An arginine near the N-terminus stood out in this site on FliJ, a flagellar protein from Alphaproteobacteria, because the starting binder engaged both its charged side chain and its backbone. Around it lay a mostly helical surface of leucines and isoleucines bordered by lysines. All structures and binding effects here were computed rather than measured, so they may be mistaken.

Target sequence: MKKRYKLLTILKKIKKNSLFNSLGTLNNEKNKLENINLELQQLLDKSSFKEGATISSSQLKNNSYFRENINEKIEISRNRKLHIEKEITGYVSQISKVNKQQEIIQKKIHEDFIIGQNEKDLKNHQNFKVKNVL

Starting binder, 68 residues: SLLDDPDFSPAEKRAIRKILAFFRRLGGSDDAVDEAVVEHLDDFPDELADKALYLTPAKLARLMAELQ

The predicted pose of the binder on its target:
């Protein structure tokens, strides 16, 4: 196998490993945001007043500020999750490109092996023919 | 810079300079150039490829990062 094909094989493995590491970090961050959003939604659910409950003006104001703050945090986390999902899609696309390049490299290695076998077979046939004439 | 890093020998730095020059001629960006790298590697001298293969995978990864 030519040294240039061996080098290219290693370089694409390194690139692919780097992409997977970045994707893993982003997936971990996405999962953290999903857990945060679940907890924030549970706080909203627990803060709901039941129909017919007696509630003071001060309790209404305090609860409204609390829920508004929670909703703001959910929106920020949701927007950050959307950004992370776009980055994940980008890395998945790059990994697909590297997979295609790895396929091309393997085809070149296979073609080079076949050419070498044909040259070896031709030499063996020529040597065998010369030996038989003598 | 890799060329200033004492972890690389003078011989390694000379080889790295030539390797970086070759890959930078392919465009300097890795967007849609990855197929071009494959196509142009057949022009890569086997002697230079052999020198690159003596680099550790960590040093090769640093070389690839320098091309960003």

That arginine, target Arg4, met binder Asp42 and Asp46. The binder's second helix lay against target Leu8, Gln101 and Ile104, its third covered Lys3 and Leu7, and its fourth reached Leu11. Each variant was made from the template, meaning the best design up to that point, and compared with it.

## Variant 1: V38A and L53V

Against the template, V38A with L53V was predicted to be far weaker. Binder Val38 had rested on target Gln101 and Ile104, and binder Leu53 on Lys3, Lys6 and Leu7. The variant had no reliable docked arrangement, so its new contacts were unknown. Both replacements shortened a nonpolar side chain and may have left gaps, but their effects could not be separated.

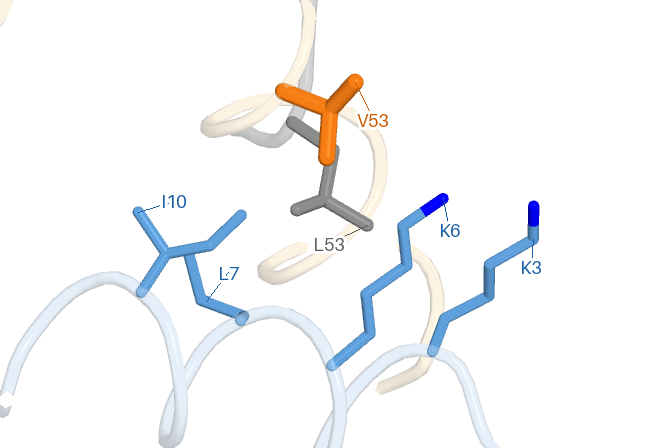
L53V laid onto the earlier pose near target Lys3, Lys6 and Leu7, with the old side chain gray, the new one orange and target residues blue. Each close-up shows one of several predicted models, with close polar atoms joined by dashes; only those that persist from model to model count as bonds in the text.

## Variant 2: D34M and L53E

The computed outcome for D34M with L53E was a large loss. Binder Asp34 had only grazed target Lys12 and Gln101, and the new complex could not be placed with confidence. Glutamate at 53 might seem a match for target Lys3 and Lys6, but leucine had also covered Leu7, where a charge would be costly to bury. Losing the acid at 34 may have hurt too.

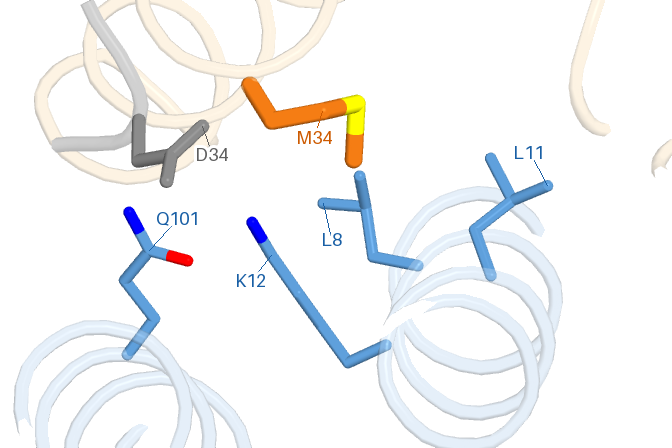
D34M beside target Leu8, Leu11, Lys12 and Gln101.

## Variant 3: L53Q and A61W

The L53Q and A61W variant probably bound much less strongly, going by the prediction. No trustworthy pose emerged. Glutamine put a polar amide where leucine had covered target Leu7, while tryptophan added a large ring where binder Ala61 had just brushed Ile14. Poorer nonpolar packing, crowding or both could have been responsible.

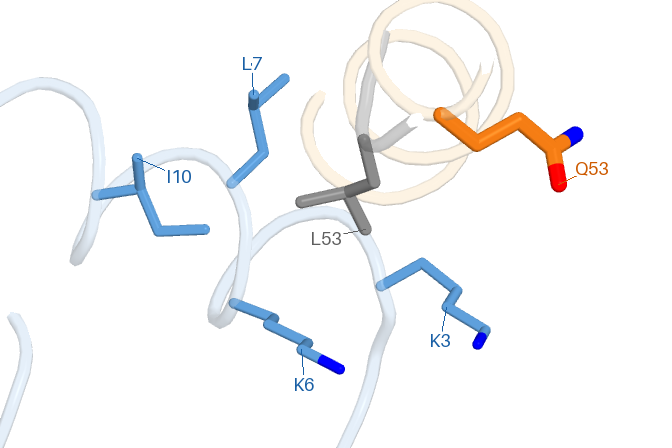
L53Q superimposed on the earlier pose, with target Lys3, Lys6, Leu7 and Ile10.

## Variant 4: D30Y and L60F

D30Y with L60F made for a far looser binder in the modelling. Binder Asp30 had formed a salt bridge from its loop to target Lys15, and binder Leu60 had sat against Leu11. Tyrosine could not keep that charge pairing, and phenylalanine may have been the wrong shape for the leucine's place. With the binding geometry unresolved, neither explanation could be checked.

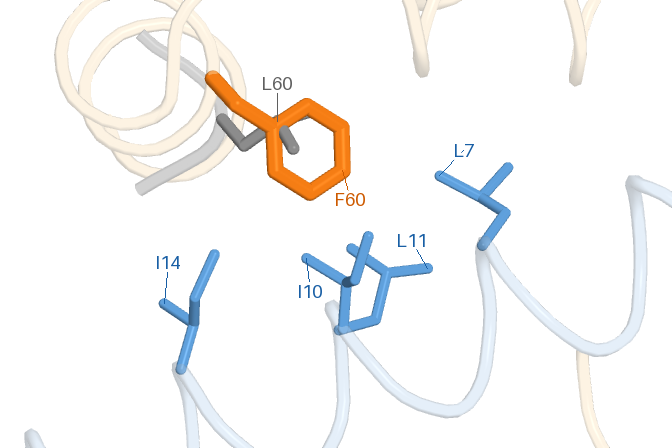
L60F among target Leu7, Ile10, Leu11 and Ile14.

## Variant 5: E35K and V37Y

The E35K and V37Y variant was expected to keep about the template's affinity. Binder Tyr37 leaned on target Leu8 as valine had, while Lys35 gave up the glutamate's marginal touch on Gln101 and found no lasting partner. Position 37 apparently had room for a larger side chain, though the pair brought no net benefit and was not kept.

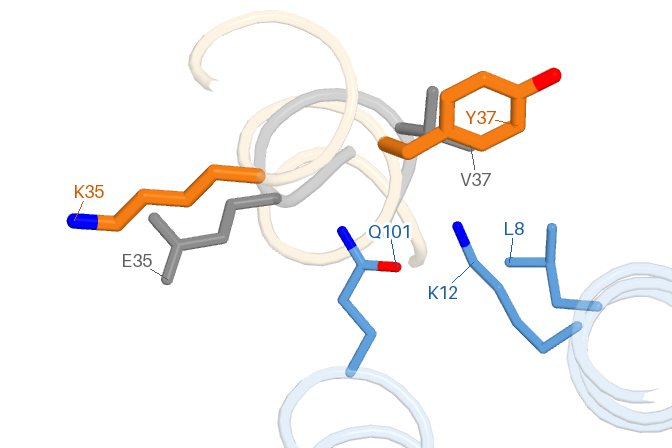
V37Y and E35K with target Leu8, Lys12 and Gln101.

## Variant 6: E35I and L60K

Under E35I and L60K, predicted affinity went down. Binder Glu35 had contributed little visible contact, whereas Leu60 had made a nonpolar one with target Leu11. The variant's placement was uncertain, but a lysine facing that leucine, on an already positive surface, was a plausible liability. Removing the glutamate could also have weakened the overall attraction.

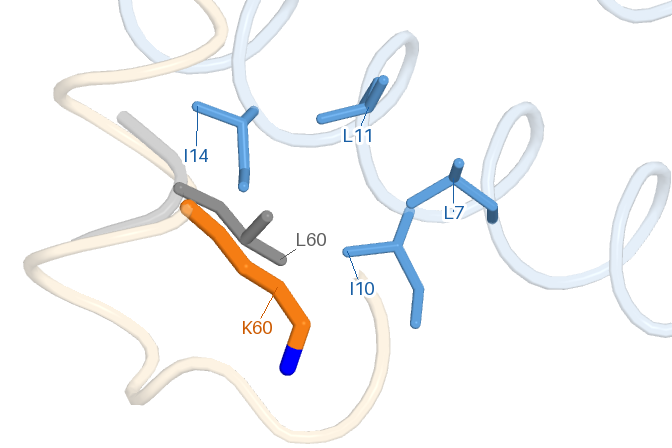
L60K facing target Leu7, Ile10, Leu11 and Ile14.

## Variant 7: V38F

Set against the template, V38F was predicted to be far stronger. Binder Val38 had reached only target Gln101 and Ile104. Phenylalanine kept those and added Leu8, Lys12 and Ile105, so one ring spanned two stretches of the target that are distant in sequence. It likely filled nonpolar space that valine had left empty.

Nearby, binder Asp34 settled against target Leu11 and Lys12, and Glu35 gained a salt bridge to Lys12, although Asp42 lost its hydrogen bond to Tyr5. As the only replacement, V38F could take the credit, and this variant became the template.

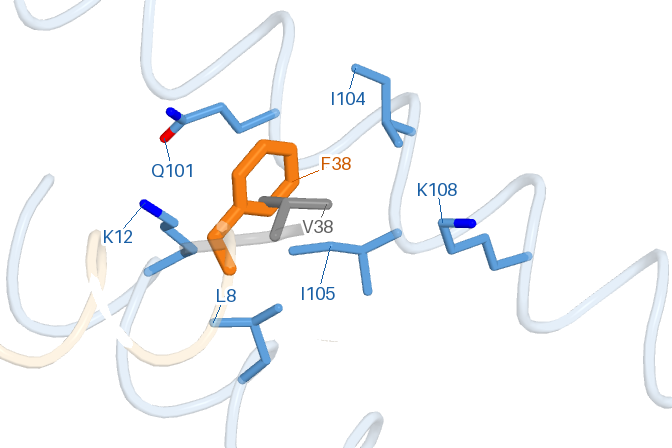
V38F among target Leu8, Lys12, Gln101, Ile104 and Ile105.

## Variant 8: F38V and K51Q

For F38V with K51Q, the modelled result was a large loss. Valine at binder position 38 fell back to target Gln101 and Ile104 alone, and binder Asp34 came away from Leu11, Lys12 and Lys15. Neither lysine nor glutamine at 51 held a consistent target contact. Since this largely mirrored the previous variant, removing the ring was the likely cause.

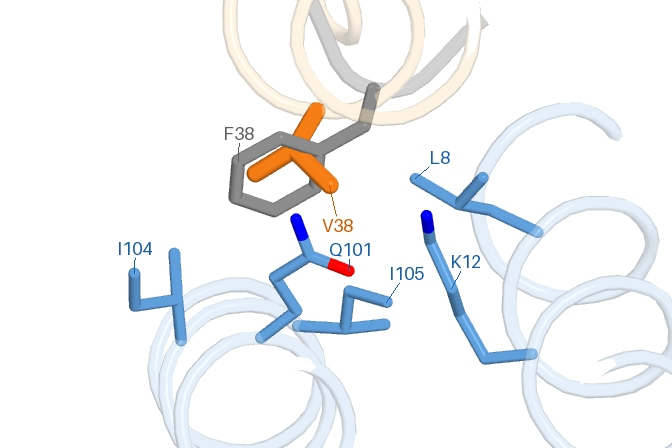
F38V with target Leu8, Lys12, Gln101, Ile104 and Ile105.

## Variant 9: L41K

By prediction, the L41K variant bound far less strongly. Binder Leu41 had nestled among target Arg4, Tyr5, Leu8 and Lys108, with a backbone hydrogen bond to Arg4. With lysine there, no dependable complex was obtained. This lone replacement probably forced a positive charge into a site that needed a hydrocarbon and was already flanked by two positive residues.

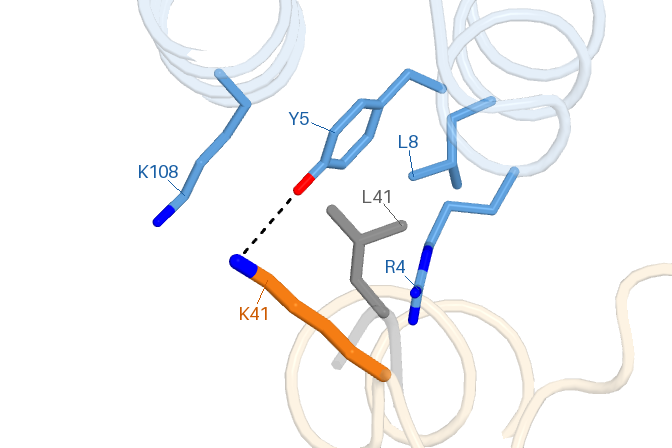
L41K surrounded by target Arg4, Tyr5, Leu8 and Lys108.

## Variant 10: L41G and F44Y

L41G with F44Y left the binder much looser than the template in the calculations, and without a well-defined pose. Glycine removed the entire side chain that had lain against target Tyr5 and Leu8, and it also tends to destabilize helices. Binder Phe44 had touched Leu7 and made a backbone hydrogen bond to Arg4. Its added hydroxyl looked the milder change, but was not tested alone.

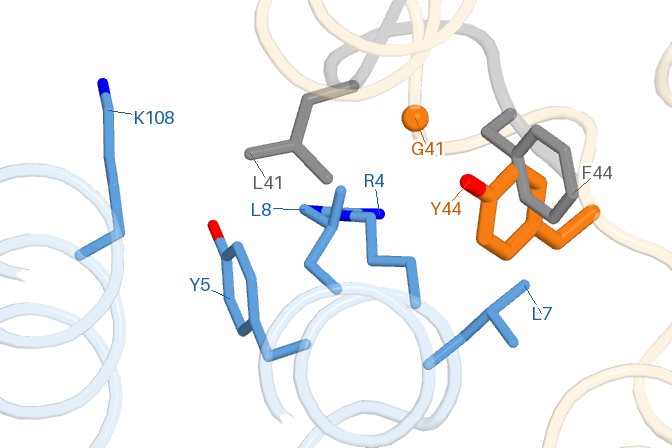
L41G and F44Y near target Arg4, Tyr5, Leu7, Leu8 and Lys108.

## Variant 11: F38I and P57Y

The F38I and P57Y variant was expected to lose much of its affinity. Its docking was too uncertain to read contacts from. Isoleucine, although nonpolar, probably could not match the reach of binder Phe38 from target Leu8 to Ile105, in keeping with the valine results. Binder Pro57 had only skimmed Ile14, but replacing it could have disturbed the fourth helix.

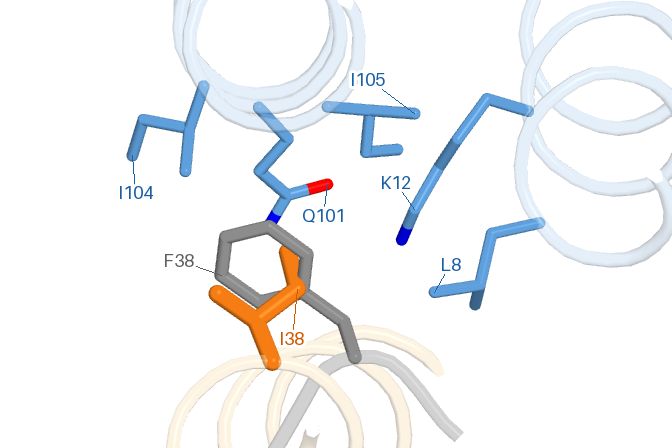
F38I with target Leu8, Lys12, Gln101, Ile104 and Ile105.

## Variant 12: A49Q and L53H

With A49Q and L53H, computed affinity fell sharply. Binder Ala49 had fitted against target Lys3, Arg4 and Leu7, beside Leu53 on Lys3, Lys6 and Leu7. No convincing bound structure remained. Glutamine may have been too large for the alanine's place, and histidine too polar for the leucine's. Every variant altering Leu53 had fared badly, though each carried a second replacement.

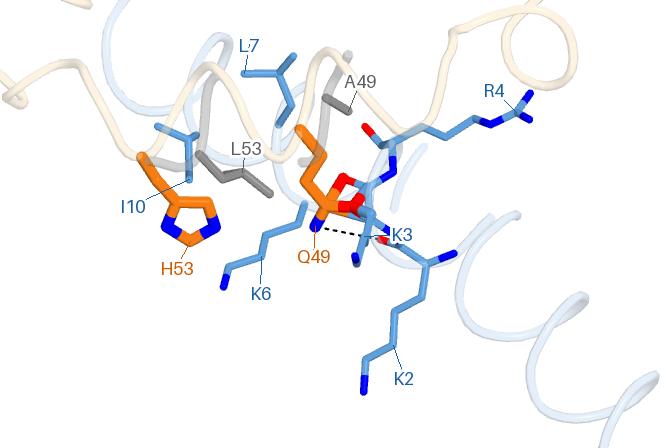
A49Q and L53H against target Lys3, Arg4, Lys6 and Leu7.

## Variant 13: V37L and L41I

Compared with the template, V37L with L41I came out stronger in the prediction. Binder Leu37 covered target Leu7 and Leu8, where valine had touched Leu8 and Leu11. Ile41 preserved the leucine's contacts, including the backbone hydrogen bond to Arg4. Elsewhere, binder Leu60 gained target Ile14, while Asp34 lost Lys15, Phe44 lost Leu7 and Ala61 lost Ile14.

The two conservative replacements may have improved the fit along the target's leucines, though neither was isolated. Both were carried into the new template.

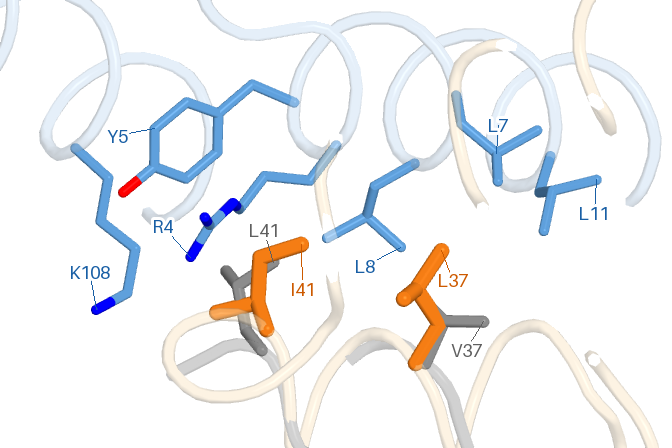
V37L and L41I beside target Arg4, Tyr5, Leu7, Leu8 and Leu11.

## Variant 14: D34E

The predicted outcome for D34E was a loss. Binder Asp34 had lain against target Leu11 and Lys12 and formed a salt bridge with Lys12. Glutamate retained the backbone hydrogen bond to Lys12, but left Leu11 and moved its salt bridge to Lys15. Binder Phe44 regained Leu7, and Ala61 replaced Leu60 on Ile14. The charge was unchanged, so the shorter acid seemed simply to fit better.

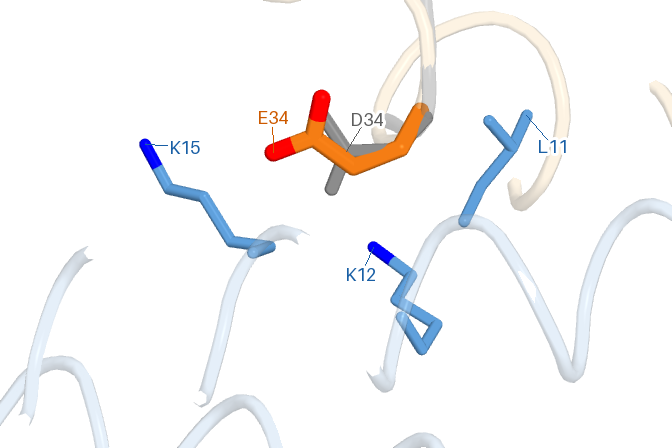
D34E near target Leu11, Lys12 and Lys15.

## Variant 15: Y54I and L67P

The Y54I and L67P variant probably bound more strongly, according to the modelling. Neither binder position made a persistent target contact before or after. Binder Asp46 shifted its packing from target Lys3 to Lys2, and Leu60 let go of Ile14. These contacts did not explain the gain. Both replacements were kept in the template.

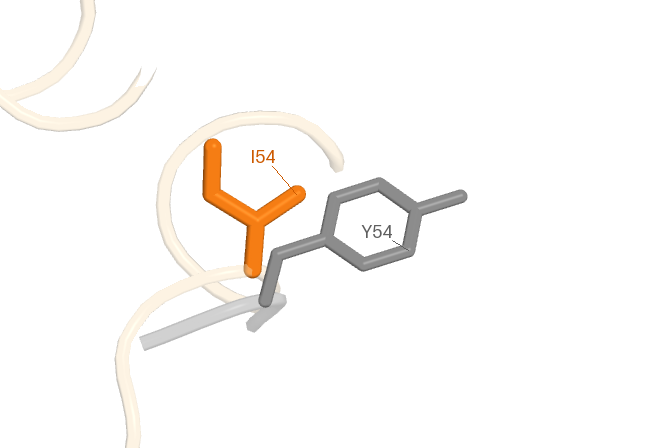
Y54I, with no target residue close enough to be drawn.

## Variant 16: I41L and A61K

I41L with A61K was predicted to make the binder neither tighter nor looser. Binder Leu41 made the same contacts as isoleucine, and Lys61 lay against target Ile14, which alanine had hardly reached. Binder Asp46 regained Lys3, while Phe38 lost Lys12. Leucine and isoleucine thus looked about equally suitable at 41, unless the two replacements offset each other. The template stayed unchanged.

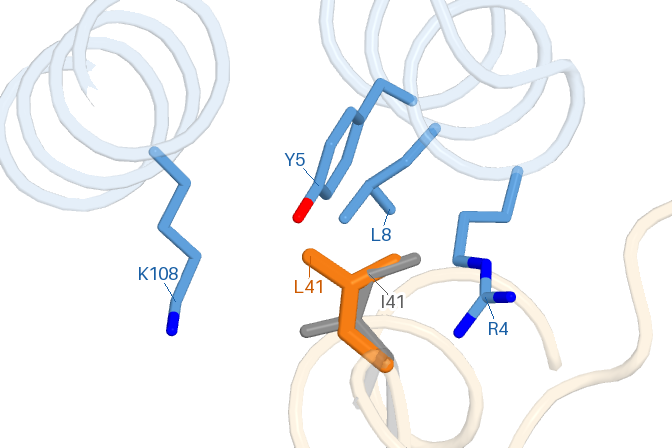
I41L among target Arg4, Tyr5, Leu8 and Lys108.

## What the target wanted

The best design was variant 15, which carried V37L, V38F, L41I, Y54I and L67P. It had a confidently modelled interface and was predicted to bind far better than the start.

Final binder: SLLDDPDFSPAEKRAIRKILAFFRRLGGSDDAVDEALFEHIDDFPDELADKALILTPAKLARLMAEPQ

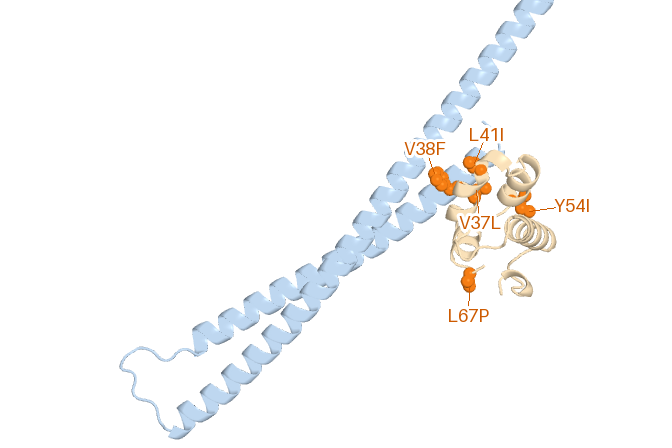
The final complex, with the target pale blue, the binder pale orange and side chains that differ from the start shown as orange spheres.

The predictions favored a nonpolar center. The clearest preference was for phenylalanine at binder position 38, bridging target Leu8 and Lys12 to Gln101, Ile104 and Ile105. Position 41 suited isoleucine or leucine against Arg4, Tyr5, Leu8 and Lys108. Binder Leu37, Ala49, Ala52, Leu53, Leu60 and Met64 covered the strip formed by target Leu7, Leu8, Leu11 and Ile14, although none was tested alone.

Around that center, the modelled interface paired binder acids with target bases: Asp34 with Lys12, Glu35 with Lys12 and Lys97, Asp42 with Lys108, Asp46 with Arg4, and Asp50 with Lys3. Target Arg4 was also held by backbone hydrogen bonds involving binder residues 41, 42, 44 and 46.

The predictions argued against a smaller side chain at 38, lysine at 41 and a longer acid at 34. On the weaker evidence of paired replacements, they also discouraged glycine at 41, glutamine at 49, shorter or polar residues at 53, and lysine or phenylalanine at 60.